Q: The target is ribosomal silencing factor RsfS from Acidobacteriota: MCILSHYSTIRSGAILSGADRNQPDTPLWLVAVRAAESKKATEIKVLDLTGVTSFTDCFVVCTGANARQIQAITEEIGLKLKEHGEFPISMEGYNQAEWVLVDYGDFLVHIFSPRSRAYYDLERLWRNARNVEIPAA

The starting nanobody, numbered sequentially along its chain, is: QVQLVESGGGLVQVGGSLRLSCVVSGSISGIYFVGWYRQAPGKRREMVADINSGGIIIYAGSVKGRFTISRDNAKKTSYLQMNNVKPEDTGVYYCRLLIFIFYWGQGTQVTVSS

The two are predicted to dock like this:
């Protein structure tokens, strides 16, 4: 499950201090979601692929209104994940900013223009994937 | 183990025609998108034509009405028919396949001469 495996592992090795109140570590895909939200991404969805393929656990999919915003969303996701020690395996499409695809291994990030989002329609293509509920901020 | 091989490039005179092919081999399952891109010297790679899994086609404005993308699913082959070519069509032409991530072929050179 894209939500549980990293979350449980991080928590099991976490802080055991008497003054600290344990908070669950944010799953890395949710870090990406929050970064996208902070740059005003729209149509943010998370698709669970663990029952569909072994290539990755989930897709984080979102939309930016224009090339500059798509690049800003991409950059913010990269910055926030770097703060958690997470770096992309690969990134494609950044310069054209019509469809940026970032491979983080356990999840893929798809950042679309509105036209590319509608044209490629990944949710229809991967309709067998489950939607992951995004916690309220 | 997915491989894309472009062919059919070469020298063509202005106003002429050329047909490019992209053969997909290896273990493919699921749905894929196929697109054609090109890169002129000193320029960024740009989309030329794309056909999605549902058969919907888009073209770059500079080639609309002159180029036609198609595919033959039985042969796992995509075609780019280039008609009425212009000098600005010169470049290396690549096919792109999407499954989970992008796969690219090695490219085929098209040179349009006057």
């Amino acid at each position: 499950m894209c939500i549980l495996s990293h979350y449980s592992t991080i928590r099991s090795g976490a802080i055991l201090s008497g003054a600290d109140r344990n908070q669950p570590d944010t799953p890395l895909w949710l870090v990406a979601v929050r970064a996208a939200e902070s740059k005003k991404a729209t149509e943010i969805k998370v698709l669970d692929l663990t029952g569909v393929t072994s290539f990755t656990d989930c897709f984080v999919v979102c939309t930016g209104a224009n090339a500059r915003q798509i690049q800003a969303i991409t950059e913010e996701i990269g910055l926030k994940l770097k703060e958690h020690g997470e770096f992309p395996i690969s990134m494609e499409g950044y310069n054209q900013a019509e469809w940026v695809l970032v491979d983080y291994g356990d999840f893929l990030v798809h950042i679309f223009s509105p036209r590319s989002r509608a044209y490629y329609d990944l949710e229809r293509l991967w309709r067998n994937a489950r939607n992951v509920e995004i916690p309220a901020a | 183990q997915v491989q894309l091989v472009e062919s059919g490039g070469g020298l063509v005179q202005v106003g002429g025609s050329l047909r490019l092919s992209c053969v997909v081999s290896g273990s493919i399952s699921g749905i894929y998108f196929v697109g054609w891109y090109r890169q002129a010297p000193g320029k960024r790679r740009e989309m030329v034509a794309d056909i999605n899994s549902g058969g919907i086609i888009i073209y770059a404005g500079s080639v609309k009405g002159r180029f036609t993308i198609s595919r033959d699913n039985a042969k796992k082959t995509s075609y780019l028919q280039m008609n009425n070519v212009k000098p600005e069509d010169t470049g290396v032409y690549y096919c792109r396949l999407l499954i989970f991530i992008f796969y690219w072929g090695q490219g085929t050179q098209v040179t349009v001469s006057s």

A: All structures and binding outcomes here are computed predictions, not measurements.

Q: What does Ile31→Ala in the binder's CDR1 do?

A: It outperforms the start in silico and becomes the working design. Alanine keeps isoleucine's contact with target Leu125, while binder Asp50 loses a hydrogen bond to target Tyr119. These contacts don't explain the gain.

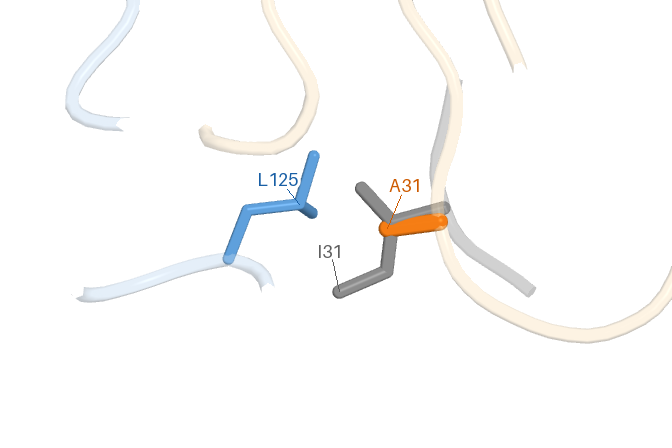
Ile31→Ala beside Leu125, with the old side chain gray, the new one orange and target residues blue. Here and below, any dashes link polar atoms that lie close in one sampled model; a bond that most other predictions lack is treated as absent in the text.

Q: And Leu98→Phe in CDR3?

A: This is expected to be a much stronger binder, and it is carried forward. Leucine rests only against target Trp99, whereas phenylalanine also reaches Phe59, Leu101, His110, Leu122 and Leu125. The larger ring probably fills a hydrophobic pocket between the target's strands and helix. Binder Ile99 gains packing and a backbone hydrogen bond with target Trp126, though binder Ala31 and Ile101 loosen from target Leu125 and Asp103, respectively.

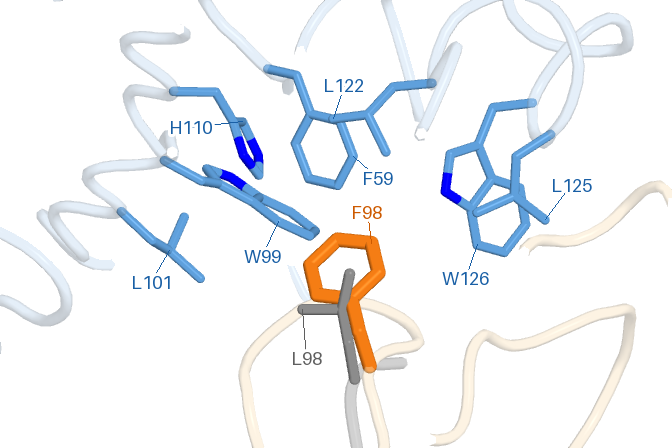
Leu98→Phe among target Phe59, Trp99, Leu101, His110, Leu122, Leu125 and Trp126.

Q: How does Phe102→Arg fare?

A: It underperforms badly in silico and is dropped. In the working design, this CDR3 phenylalanine lies against Glu92, Trp99 and Leu101 on the target's strands. Arginine could in principle pair with the glutamate, but the variant has no reliably predicted placement. Losing the ring's hydrophobic packing is a plausible cause.

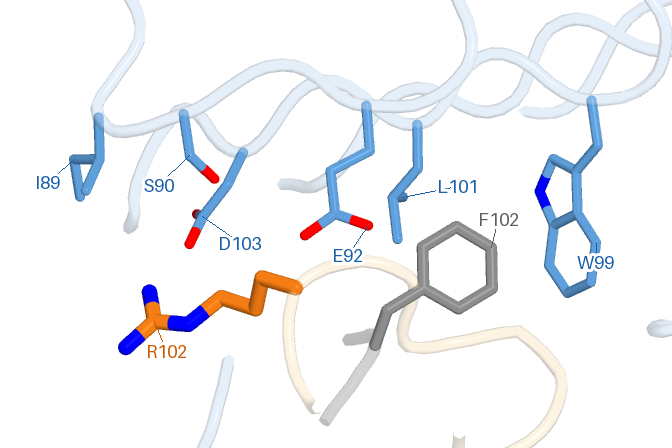
Phe102→Arg overlaid on the earlier pose, near target Glu92, Trp99, Leu101 and Asp103.

Q: What about Ser29→Pro + Ile58→Leu + Ile101→Thr?

A: Together they outperform the working design in silico, and all are kept. In CDR1, Pro29 meets target Trp126, where serine had no lasting contact. In CDR2, Leu58 takes over isoleucine's place against target Tyr119. In CDR3, the smaller Thr101 keeps target Phe55 but gives up Leu108, and binder Phe100 gains target Val52. The added hydrophobic contacts may help, but no single mutation can take the credit.

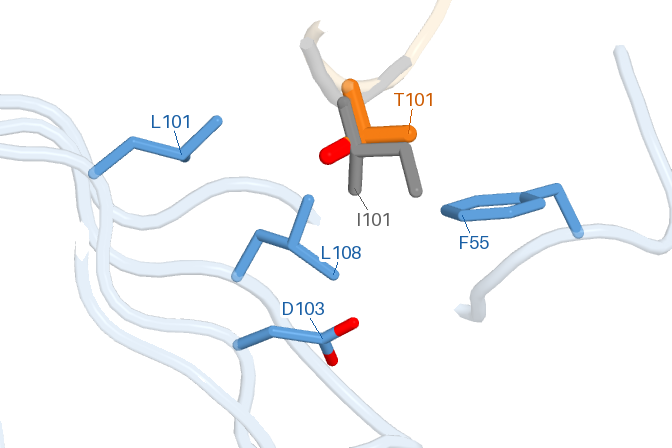
Ile101→Thr with target Phe55, Leu101, Asp103 and Leu108.

Q: What happens with Ile99→Val?

A: Predicted binding is about the same, so Ile99 stays. Both CDR3 residues lean on target Trp126 and hydrogen-bond to it through their backbone. That bond needs no particular side chain, which may be why trimming a carbon matters little.

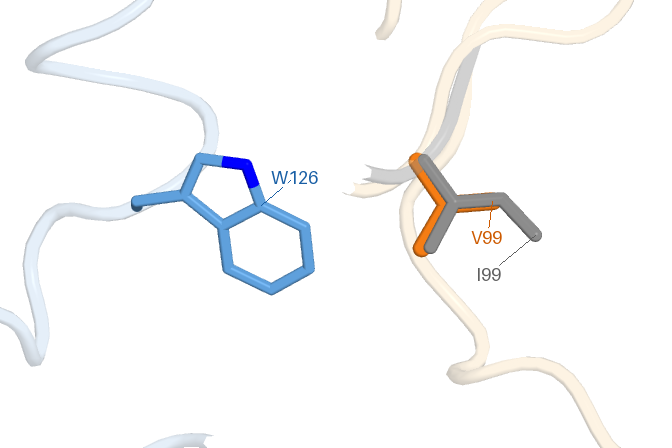
Ile99→Val beside target Trp126.

Q: And its neighbour, Phe100→Tyr?

A: The design comes out level in silico and is not adopted. Phenylalanine sits among target Val52, Thr53, Phe55, Phe59 and Trp126, mostly loop residues. Tyrosine loses Val52 and Phe59 from that set, and binder Pro29 leaves target Trp126. The shared aromatic ring seems to preserve enough packing.

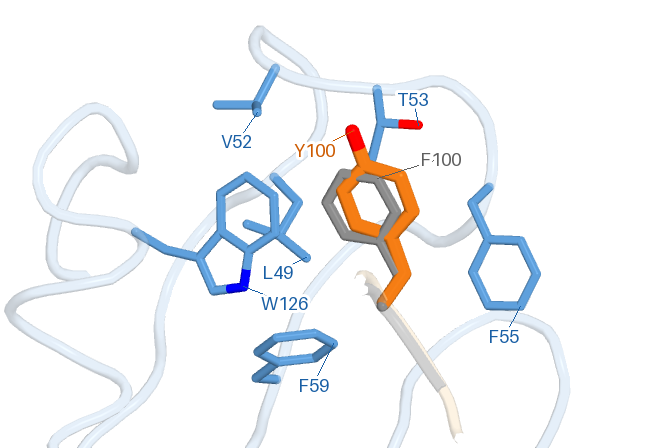
Phe100→Tyr among target Val52, Thr53, Phe55, Phe59 and Trp126.

Q: How about Tyr32→Phe + Ile56→Trp + Phe100→Trp?

A: A weaker binder is expected, so the working design stands. In CDR1, Tyr32 only grazes target Leu125, and Phe32 has no consistent partner. In CDR2, Trp56 keeps the backbone hydrogen bond to target Tyr119 but loses isoleucine's packing there. Trp100 holds the target's loop residues but misses Phe59. The bulky tryptophans may fit less closely, though the effects aren't separated.

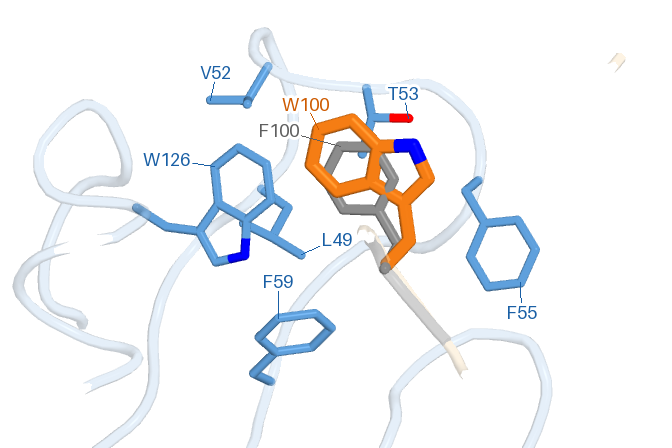
Phe100→Trp with target Val52, Thr53, Phe55, Phe59 and Trp126.

Q: What comes of Pro29→Glu + Phe102→Ala?

A: The pair underperforms by a wide margin in silico and is discarded. Glu29 loses proline's contact with target Trp126. Ala102 merely brushes target Glu92 and Leu101 and no longer reaches Trp99. Binder Arg96 trades a hydrogen bond to target Tyr120 for a salt bridge with Glu92, while binder Phe98 and Phe100 lose target Leu125 and Phe59, respectively. Given the Phe102→Arg result, the missing ring is a likely contributor.

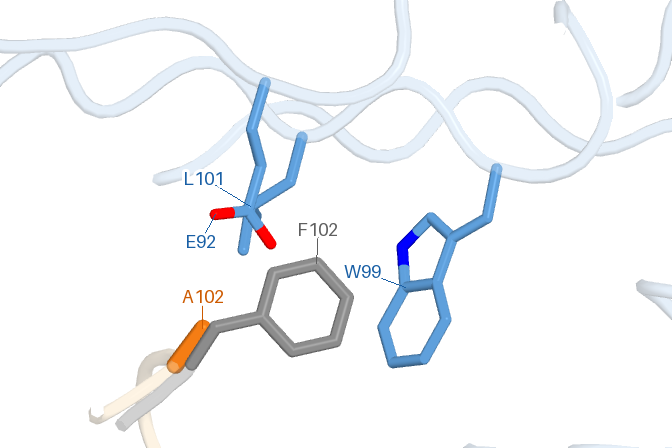
Phe102→Ala facing target Glu92, Trp99 and Leu101.

Q: What does Phe33→Tyr + Phe98→Tyr + Phe100→Tyr give?

A: It is expected to be a far weaker binder and is set aside. In CDR1, Tyr33 keeps phenylalanine's contacts with target Trp99, Tyr120, Leu122 and Leu125, adding a hydrogen bond to Tyr120's backbone. Binder Arg45 also gains a backbone hydrogen bond to target Gln96. However, Tyr98 loses target Phe59, and Tyr100 loses target Val52. Also gone are the binder's Pro29 packing with target Trp126, its Asp50 packing with Tyr119 and its Arg96 hydrogen bond to Tyr120.

Since Phe100→Tyr alone is neutral, suspicion falls on the other mutations or the combination. Burying a hydroxyl in the hydrophobic pocket around position 98 could be costly.

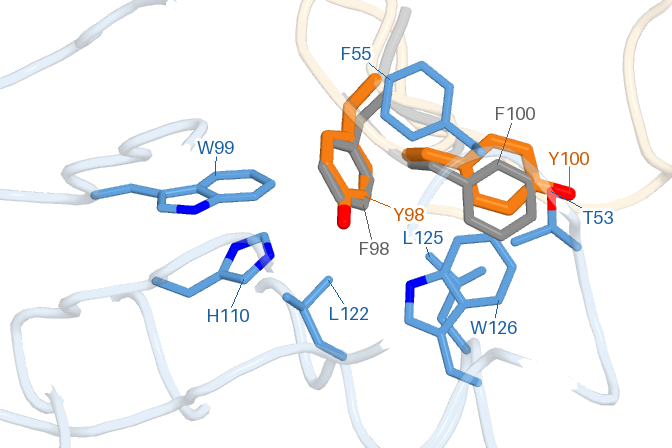
Phe98→Tyr + Phe100→Tyr with target Phe55, Trp99, His110, Leu122, Leu125 and Trp126.

Q: And Leu58→Phe + Phe102→Lys?

A: This underperforms severely in silico, and neither mutation is kept. The working design has Leu58 against target Tyr119 and Phe102 against target Glu92, Trp99 and Leu101, but the variant's placement is too uncertain to read contacts from. The result fits a need for the ring at 102, although Phe58 may contribute.

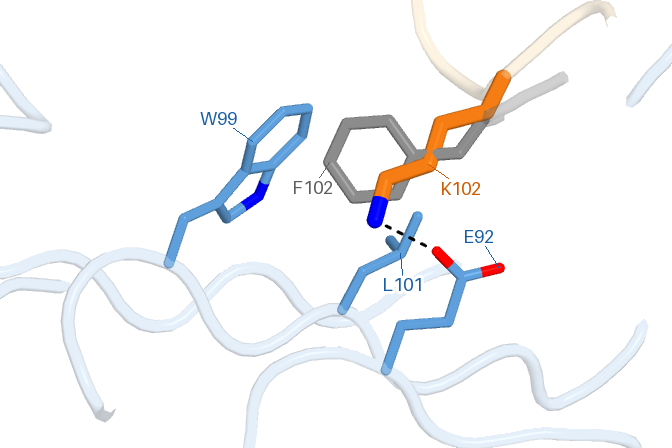
Phe102→Lys near target Glu92, Trp99 and Leu101.

Q: Where does Ala31→Ser + Phe100→Tyr land?

A: It roughly ties in silico, leaving the working design unchanged. Ala31 skims target Leu125 and Trp126, and serine skims only Leu125. Tyr100 again lets go of target Val52 and Phe59, while binder Pro29 and Arg44 lose target Trp126 and Asn95, respectively. This resembles Phe100→Tyr alone, suggesting that serine makes little difference at the interface's edge.

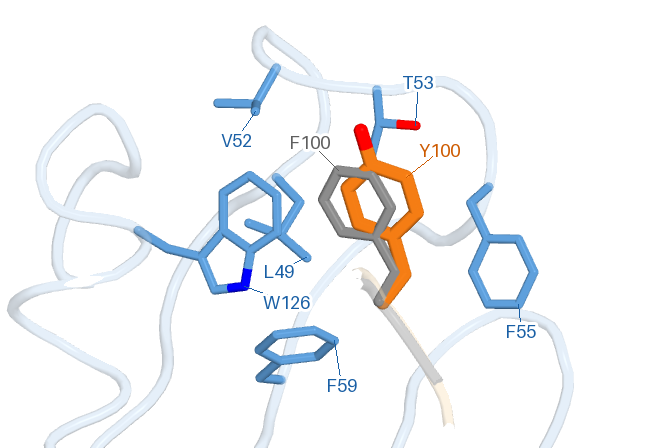
Phe100→Tyr beside target Val52, Thr53, Phe55, Phe59 and Trp126.

Q: What about Ala31→Phe + Asp50→Leu + Asn52→Trp?

A: A much weaker binder is expected, and the design is dropped. Ala31 is peripheral, but Asp50 and Asn52 in CDR2 both touch and hydrogen-bond to target Tyr119, and Asp50 does the same with target Tyr120. The variant yields no trustworthy arrangement of the complex. Hydrophobic replacements plausibly disrupt this polar network along the target's helix, and their bulk may add crowding.

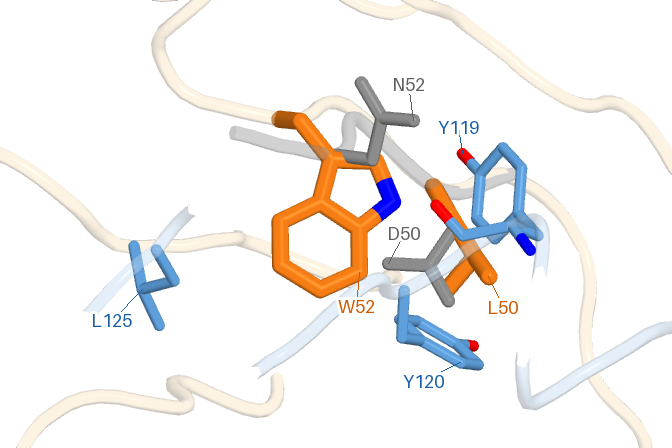
Asp50→Leu + Asn52→Trp overlaid on the earlier pose, with target Tyr119, Tyr120 and Leu125.

Q: How does Ile57→Leu compare?

A: Expected binding is essentially unchanged, and the mutation is not taken up. Either side chain at this CDR2 position makes only glancing contact with target Tyr119, so the swap probably has little to alter.

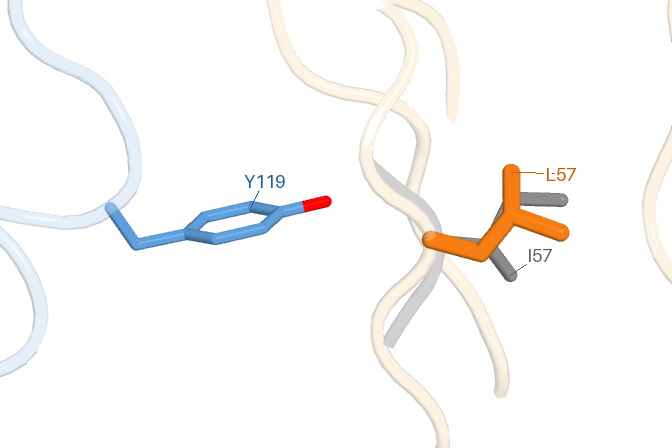
Ile57→Leu near target Tyr119.

Q: And Ala31→Leu?

A: It performs on a par with the working design in silico, so alanine remains. Leucine loses alanine's faint contacts with target Leu125 and Trp126, and binder Phe98 and Pro29, respectively, also slip away from them. With leucine tolerated, small size alone is unlikely to explain the earlier gain from Ile31→Ala.

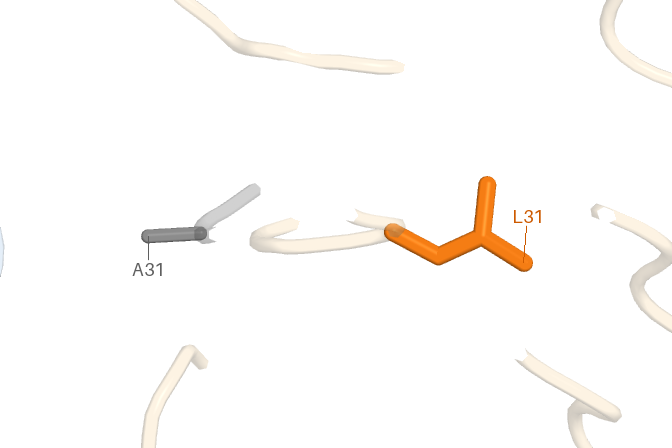
Ala31→Leu with the old binder overlaid on the new pose and no target residue close enough to draw.

Q: What happens with Asp50→Ser + Ser53→Leu + Leu58→Ile?

A: This CDR2 design underperforms heavily in silico and is not kept. Beforehand, Asp50 hydrogen-bonds to target Tyr119 and Tyr120, Ser53 rests on target Leu125, and Leu58 lies against target Tyr119. Afterwards, the binder cannot be placed with confidence. Isoleucine at 58 is compatible with the earlier poses, which points toward the other mutations. Asp50 is a reasonable suspect, though it is never changed alone.

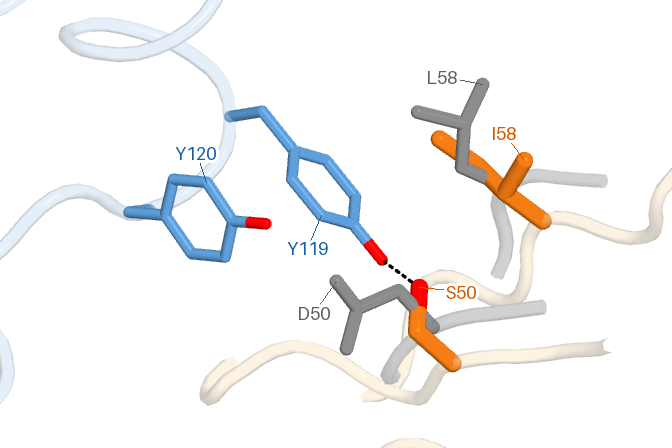
Asp50→Ser + Leu58→Ile with target Tyr119 and Tyr120.

Q: How about Phe33→Ile + Ile57→Pro?

A: This is expected to be a stronger binder and becomes the working design. Ile33 keeps target Tyr120 and Leu125 but gives up Trp99 and Leu122. Pro57, like isoleucine, hardly reaches target Tyr119. Binder Asp50 loses its packing with target Tyr119, and binder Arg96 its hydrogen bond to target Tyr120. The contacts don't account for the gain, and either mutation could be responsible.

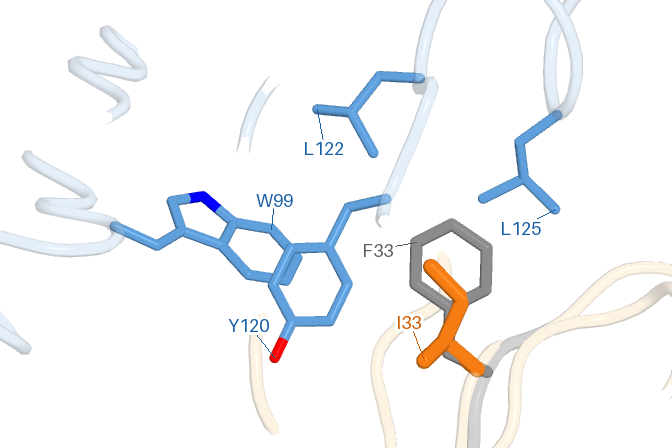
Phe33→Ile among target Trp99, Tyr120, Leu122 and Leu125.

Q: What does Phe100→Ser do?

A: It underperforms sharply in silico, so Phe100 stays. Serine still meets target Phe55 and Phe59 but loses Val52, Thr53 and Trp126, and binder Pro29 also parts from target Trp126. A small polar side chain probably cannot fill the hydrophobic space that phenylalanine or tyrosine occupies.

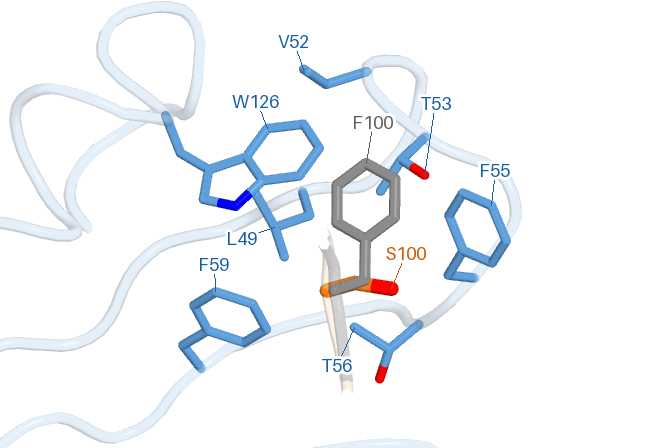
Phe100→Ser among target Val52, Thr53, Phe55, Phe59 and Trp126.

Q: Which design is best overall?

A: The one carrying Ser29→Pro + Ile31→Ala + Phe33→Ile + Ile57→Pro + Ile58→Leu + Leu98→Phe + Ile101→Thr. It is expected to be a far stronger binder than the start, with a confidently predicted interface.

Its sequence is: QVQLVESGGGLVQVGGSLRLSCVVSGSIPGAYIVGWYRQAPGKRREMVADINSGGIPLYAGSVKGRFTISRDNAKKTSYLQMNNVKPEDTGVYYCRLFIFTFYWGQGTQVTVSS

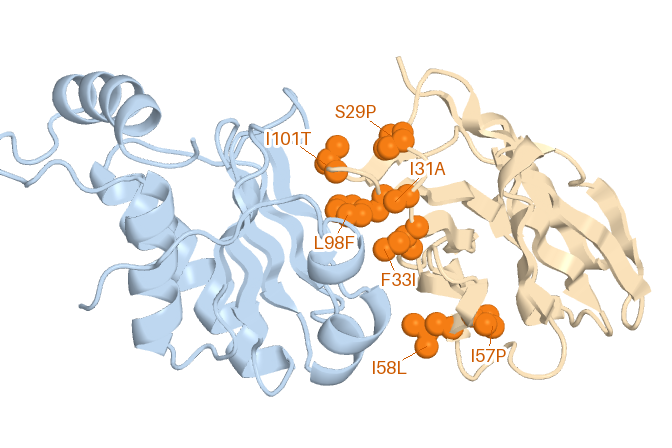
The final complex, with the target pale blue, the binder pale orange and side chains that differ from the start as orange spheres.

Q: What does this target want from a binder?

A: The predictions favor an aromatic CDR3. Phe98, the clearest gain from a single mutation, sits among target Phe59, Trp99, His110, Leu122 and Leu125. Phe100 lies among target Val52, Thr53, Phe55, Phe59 and Trp126, where tyrosine is also tolerated. Phe102 covers target Glu92, Trp99 and Leu101.

In CDR2, they favor keeping polar Asp50 and Asn52 for hydrogen bonds at target Tyr119 and Tyr120, with the binder's aliphatic Ile56 and Leu58 alongside. Binder Pro29, Ile33 and Ile99 add hydrophobic packing around target Leu125 and Trp126, while the binder's peripheral positions 31 and 57 allow some variety.

They disfavor charged or small residues at binder position 102 and serine at 100. With less certainty, because those mutations come in combinations, they also disfavor replacing Asp50, putting tryptophans at 56 and 100, or adding hydroxyls to the rings at 33, 98 and 100 together.